The target is ribosomal RNA large subunit methyltransferase H.

Target sequence: MRINLIAIGKKMPDWITHGIEHYKKQLPKNYNFTITVLESQNRKSISAENTKNLEEKLILDAASGSTLLIAFDELGKQQSSKELSKSIEKWQLEGESVAMIIGGADGLSSELKQKCNLIWSLSNLTLTHSMARLLLVEQLYRGHSLMTNHPYHRS

Starting minibinder sequence: GGELDREIERVRERLRKLKEKLDDEDEVRLSIVIIVEEEDEKGKLRKRYERRNFIGKAKDAFEGAFKFLEKYLKENKGIKRVRVKFHKQILEKN

Modelled complex:
Amino acid sequence: MRINLIAIGKKMPDWITHGIEHYKKQLPKNYNFTITVLESQNRKSISAENTKNLEEKLILDAASGSTLLIAFDELGKQQSSKELSKSIEKWQLEGESVAMIIGGADGLSSELKQKCNLIWSLSNLTLTHSMARLLLVEQLYRGHSLMTNHPYHRS
Amino acid sequence: GGELDREIERVRERLRKLKEKLDDEDEVRLSIVIIVEEEDEKGKLRKRYERRNFIGKAKDAFEGAFKFLEKYLKENKGIKRVRVKFHKQILEKN
Repeated sequence: MRINLIAIGKKMPDWITHGIEHYKKQLPKNYNFTITVLESQNRKSISAENTKNLEEKLILDAASGSTLLIAFDELGKQQSSKELSKSIEKWQLEGESVAMIIGGADGLSSELKQKCNLIWSLSNLTLTHSMARLLLVEQLYRGHSLMTNHPYHRS
Repeated sequence: GGELDREIERVRERLRKLKEKLDDEDEVRLSIVIIVEEEDEKGKLRKRYERRNFIGKAKDAFEGAFKFLEKYLKENKGIKRVRVKFHKQILEKN
């Protein structure tokens, strides 16, 4: 199994970066977890649609070699922590190579989402891209703790 | 001959099992990933990926997926290392 978090936008508060590292280092080594951060294509002279099309190309290139592409979108299907845990268990058994995709400020293009295998939502709440990244890494760890009955999942 | 027919029947059964808990009228995203391992000109194994999504009512999406895979397997029966993965998501009504 491999899990690659692909995210748009390099600017993050230090406390978020430390939080991401806190959970990342606790993930099982067999997750082969990586984070690929891509440059935002948002510019004053181009439309939100053109920005998303440029970002789509970068995302698909970074996701080359993945067997499962999951787009995170506010309108996607929500998953409980237990459902995520079951998905991770399935991915381990099947040797899945997972790309988890978080878009930039303008979101993900419709064309990219149509090329993804699953469209998920982290929350009904609107999250900054930095908070979305932190929450996703925390939920991967929580999913692991559920599979192993580690006390963390109770908190 | 018979090996191709067996492979097509395995795909049919996998799709049948995947559809088992769905109603025909459920709106779904059914995704196919075909993973092909081939030697390049230098003899090195390379992976390529072919992706197809079927979005709509489960009846139509699963029938479309089977027809696509049946055609793909018939047209590519000489490929030595082919794997097929399926992913499904039930779509909510809005």

All structures and binding outcomes here are computed predictions, not measurements.

## Variant 1

Would you expect R29Q/N53Y/Q89Y to loosen this binder's hold on the target?

Result: Yes, the predicted hold loosens greatly. In the starting binder, the strand residues Arg29, Asn53 and Gln89 hydrogen-bond to the target backbone, together reaching Lys113, Gln114, Cys116 and Ile119. The variant cannot be placed reliably, perhaps because those bonds are disrupted. The starting design remains the incumbent, the best so far.

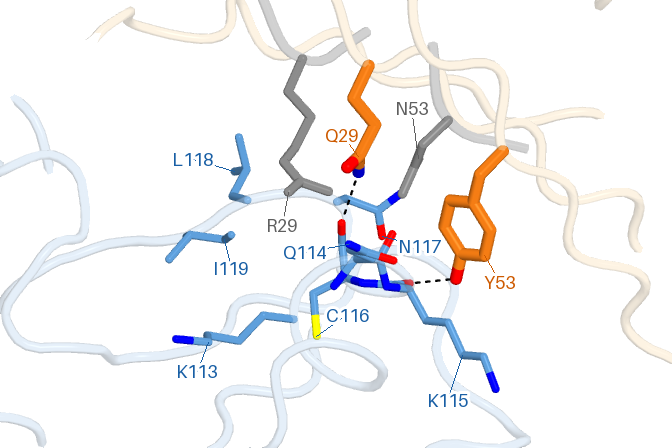
R29Q and N53Y near target Lys113 to Ile119, with old side chains gray, new ones orange and target residues blue. In every panel, a dashed line is a polar contact in that particular model; the text follows the consensus of the predictions, so the two can differ.

## Variant 2

Does D23K/L73R/E92K make the binder stick better to the target?

Result: Yes, predicted binding improves, and this becomes the incumbent. The positions, in a loop, helix 2 and strand 3, make no steady target contact before or after. Binder Arg14 now lies near the like-charged target Lys90, which does not explain the gain.

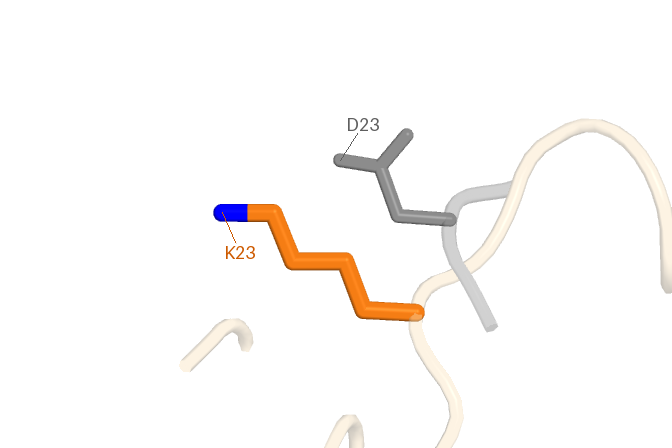
D23K, with no target residue close enough to draw.

## Variant 3

Would the Y49I variant be a stronger or a weaker candidate for binding?

Result: Stronger, by prediction, so Y49I is kept. On strand 2, isoleucine loses tyrosine's hydrogen bond to the backbone of target Gly65 but still rests against that residue. Binder Arg51 gains contact with target Leu69, so the smaller side chain may let the strand settle better.

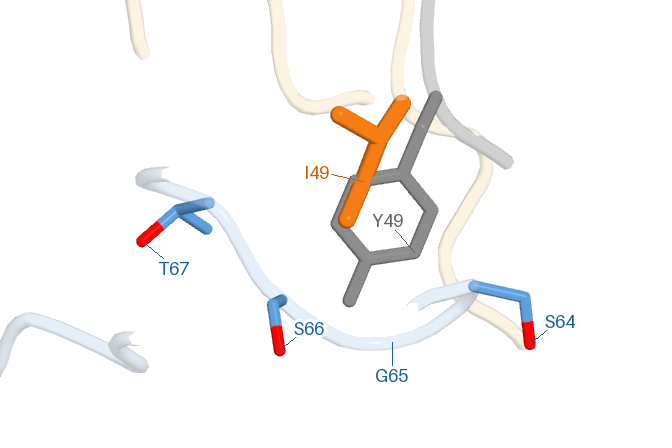
Y49I beside target Ser64, Gly65, Ser66 and Thr67.

## Variant 4

Does N53D/Q89M/I90T weaken or strengthen the association with the target?

Result: It sharply weakens the predicted association, leaving no dependable binding arrangement. In the incumbent, Asn53 and Gln89 bond to the target backbone, while Ile90 only grazes target Lys77. Aspartate and methionine side chains cannot donate hydrogen bonds as the amides can, a plausible cause.

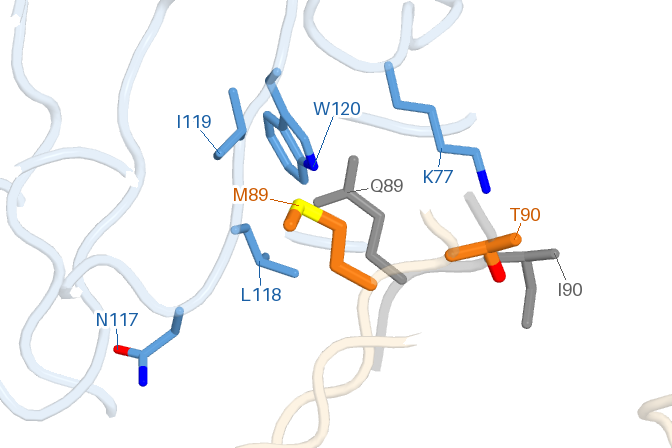
Q89M and I90T near target Lys77, Leu118 and Ile119.

## Variant 5

If the binder carried E37Y, would its binding get stronger?

Result: No, predicted binding stays about the same, and the incumbent stands. Neither glutamate nor tyrosine at this strand 1 position steadily touches the target.

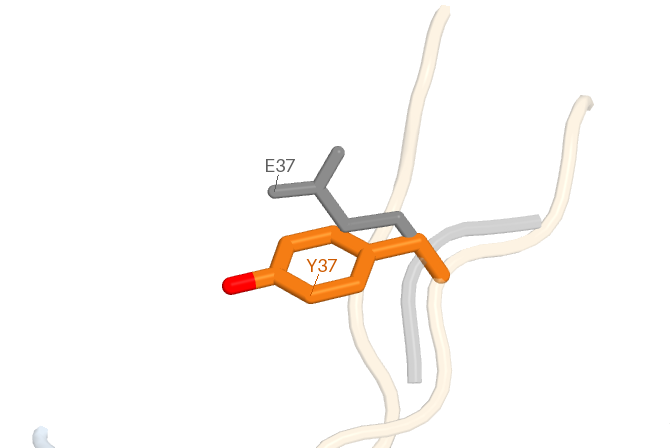
E37Y, with no target residue within drawing range.

## Variant 6

Would you expect V33A/R51Y/H87Q/I90E to loosen the binder's hold?

Result: Yes, the modelled hold is far looser. The incumbent's Arg51 bonds to the backbone of target Ser66 and lies against Leu69, and its His87 meets target Leu68 and Asn117. Binder Val33 and Ile90 make only glancing contact. Losing the arginine and histidine may matter most, but the variant has no trustworthy pose to check.

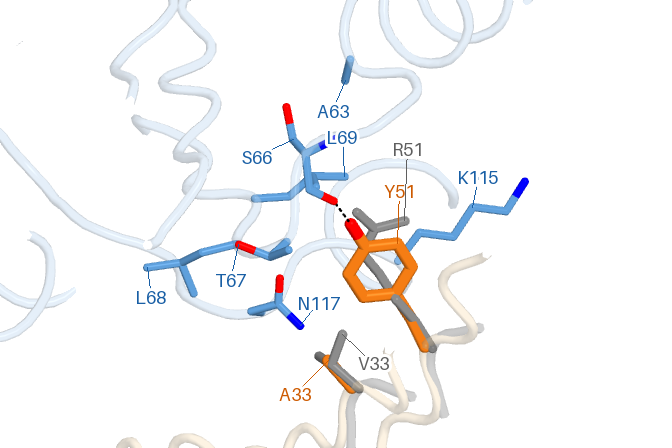
R51Y and V33A near target Ser66, Thr67, Leu69 and Asn117.

## Variant 7

Does I8V make the binder stick better?

Result: No, predicted binding stays roughly where it was, and I8V is not adopted here. It trims a methyl group from a helix 1 residue that has no lasting target contact in either form.

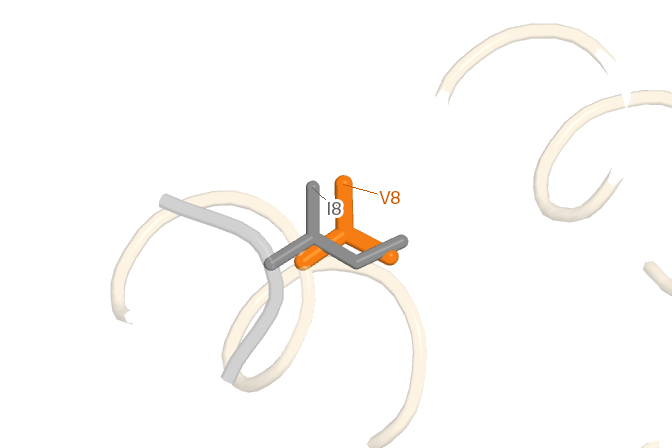
I8V, with no target residue near enough to show.

## Variant 8

Would R52Q give a stronger or a weaker candidate?

Result: Neither; it is predicted to be equivalent, so the incumbent stays. Unlike its strand 2 neighbours, position 52 does not engage the target with either side chain, consistent with the way strand residues alternate between faces.

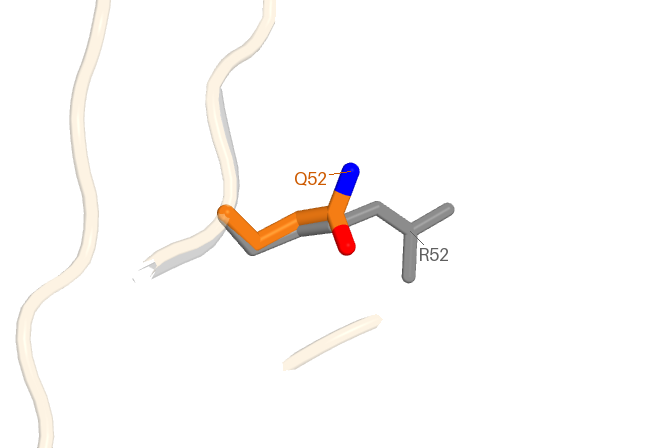
R52Q, with no target residue in range.

## Variant 9

Does R29Q/R51F/N53Q/R83Y weaken or strengthen the association?

Result: It weakens the computed association severely, and no reliable pose emerges. Binder Arg83 has no steady contact to lose, but Arg29, Arg51 and Asn53 all bond to the target backbone. Phenylalanine's side chain cannot do so, and the glutamines may have the wrong reach.

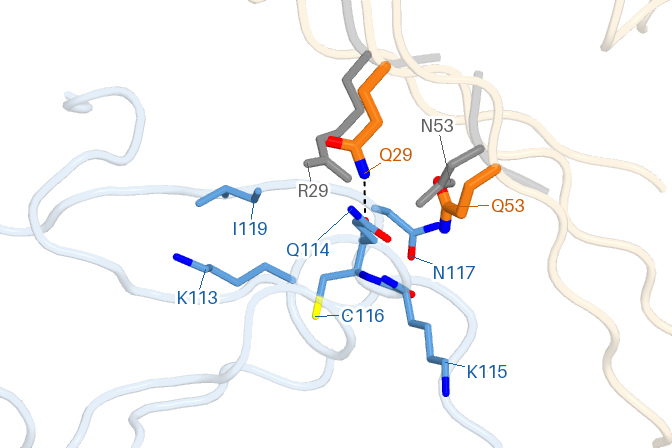
R29Q and N53Q near target Lys113, Gln114, Cys116 and Ile119.

## Variant 10

If the binder carried K88Y, would its binding get stronger?

Result: Yes, it is predicted to, and K88Y joins the incumbent. Lysine and tyrosine at this strand 3 position both merely brush target Leu118, while binder Gln89 loses contact with target Lys77. These contacts leave the gain unexplained.

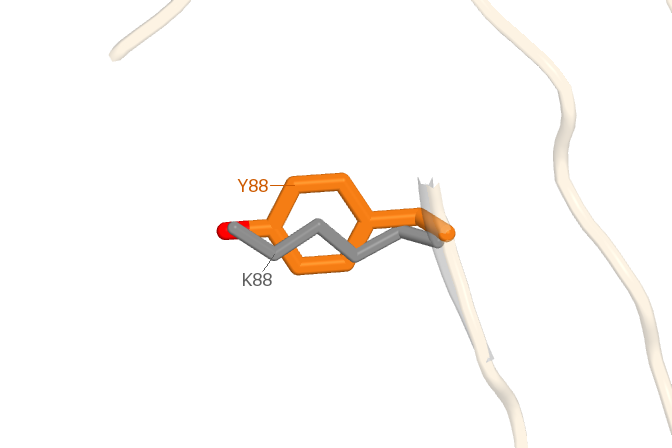
K88Y, with no target residue close enough to draw.

## Variant 11

Would you expect I8V to loosen the new incumbent's hold?

Result: No, the predicted hold is essentially unchanged, and the incumbent stays. Position 8 still lacks steady target contact. Elsewhere, binder Gln89 trades target Leu118 for Lys77, and binder Ile49 loses a contact with target Thr67, to little apparent effect.

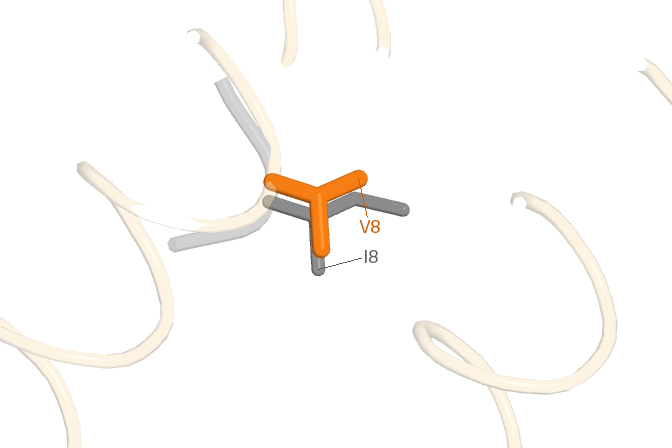
I8V, with no target residue within drawing range.

## Variant 12

Does I35V/H87R/Q89R make the binder stick better?

Result: No, predicted binding is far worse, with no convincing placement on the target. The incumbent's Ile35 touches target Thr67, its His87 meets Leu68 and Asn117, and its Gln89 lies against Leu118 and Ile119, bonding to the latter's backbone. Long, charged arginines may fit this partly nonpolar patch poorly.

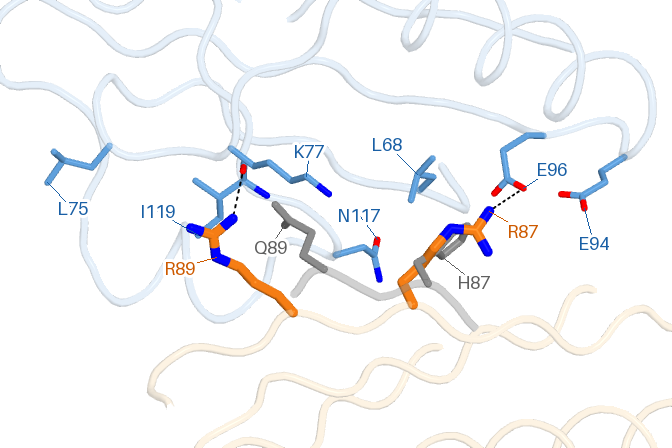
H87R and Q89R near target Leu68, Lys77, Asn117 and Ile119.

## Variant 13

Would I8V/L15I/K85R/L91E give a stronger or a weaker candidate?

Result: Stronger, by prediction, and all four mutations are carried forward. On strand 3, Arg85 keeps lysine's salt bridge to target Glu96, adds packing against it and bonds to the backbone of target Glu94. Binder His87 also gains a hydrogen bond to Glu96. The other mutated positions lack steady target contact, so arginine's broad, donor-rich tip is a plausible contributor, though it is not tested alone.

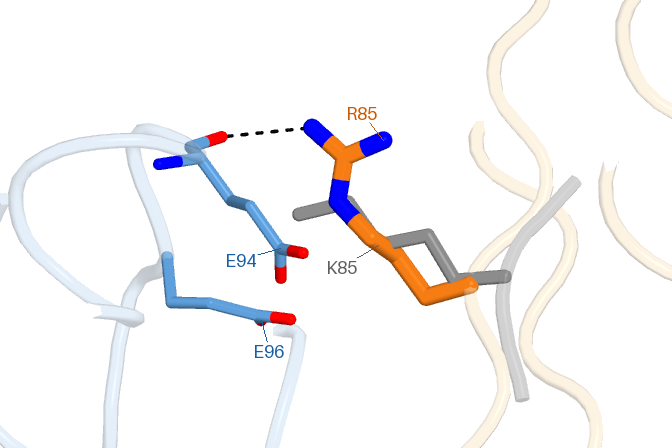
K85R beside target Glu94 and Glu96.

## Variant 14

Does I35V weaken or strengthen the association?

Result: Neither, in the prediction, so Ile35 stays. The shorter valine on strand 1 scarcely reaches target Thr67, suggesting that close packing here is not essential.

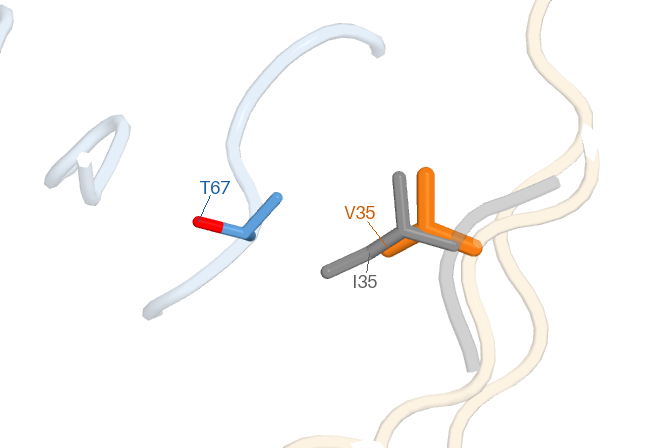
I35V beside target Thr67.

## Variant 15

If the current incumbent carried E37Y, would its binding get stronger?

Result: No, computed binding is about the same, and the mutation is left out. Position 37 again makes no steady contact. Binder Lys47 gains a hydrogen bond to the backbone of target Gly65 without evident benefit.

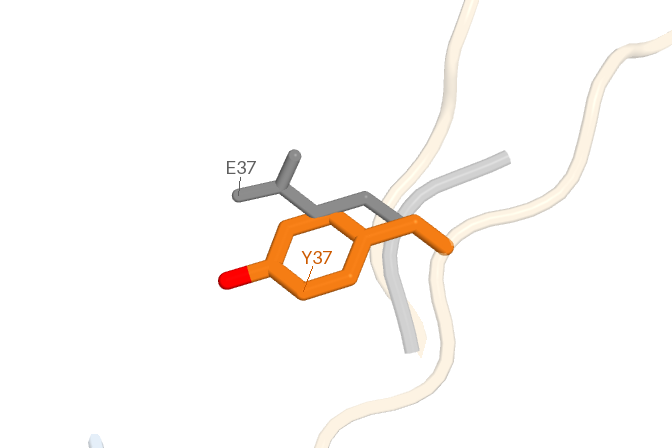
E37Y, with no target residue near enough to show.

## Variant 16

Would you expect R29P/I49R/N53E/R85V to loosen the binder's hold?

Result: Yes, the predicted hold loosens drastically, and the pose becomes uncertain. The mutations replace Arg29, Asn53 and Arg85, which all bond to the target backbone, and Ile49, which rests on target Gly65. Valine cannot keep the salt bridge to target Glu96, and proline may distort strand 1, but the effects cannot be separated.

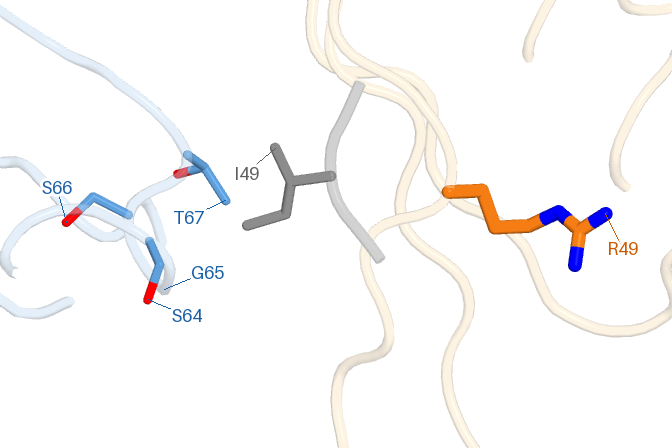
I49R near target Ser64 to Thr67, with the variant laid onto the earlier design's pose.

## Variant 17

Does G1S make the binder stick better?

Result: No, predicted binding stays roughly level, and Gly1 is retained. Neither residue at the binder's N-terminus holds a contact with the target.

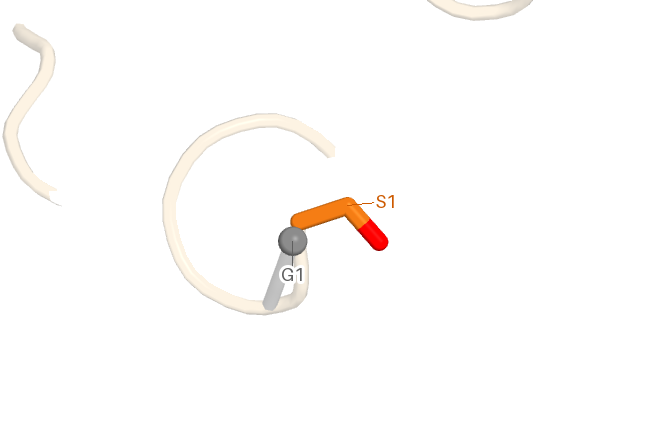
G1S, with no target residue in range.

## What this target wants

The best design is variant 13, predicted to bind far better than the start, with a confidently modelled interface. It carries I8V/L15I/D23K/Y49I/L73R/K85R/K88Y/L91E/E92K.

Final sequence: GGELDREVERVRERIRKLKEKLKDEDEVRLSIVIIVEEEDEKGKLRKRIERRNFIGKAKDAFEGAFKFLEKYRKENKGIKRVRVRFHYQIEKKN

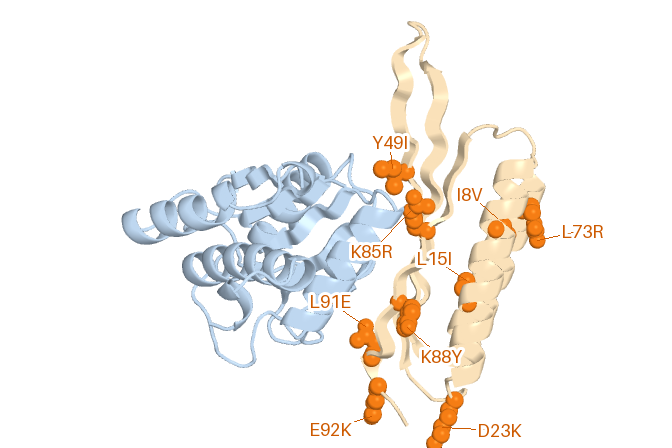
The final complex, with the target pale blue, the binder pale orange and side chains that differ from the start as orange spheres.

The predictions favor a sheet whose polar side chains hydrogen-bond to the target's backbone. Binder Arg29 reaches target Lys113 and Cys116, Arg51 reaches Ser66, Asn53 reaches Gln114 and Cys116, and Gln89 reaches Ile119. Binder Arg85 and His87 both engage target Glu96, and the binder's small, polar Ser31 meets target Asn117. Isoleucine is preferred over tyrosine at binder position 49, against target Gly65, while position 35 accepts isoleucine or valine. Tyrosine is preferred over lysine at position 88, for reasons the contacts do not reveal.

The predictions disfavor replacing several of binder Arg29, Arg51, Asn53, His87 and Gln89 together. Every variant with a large predicted loss changes at least two of them, although none is tested alone, so the safest course is to keep that set intact.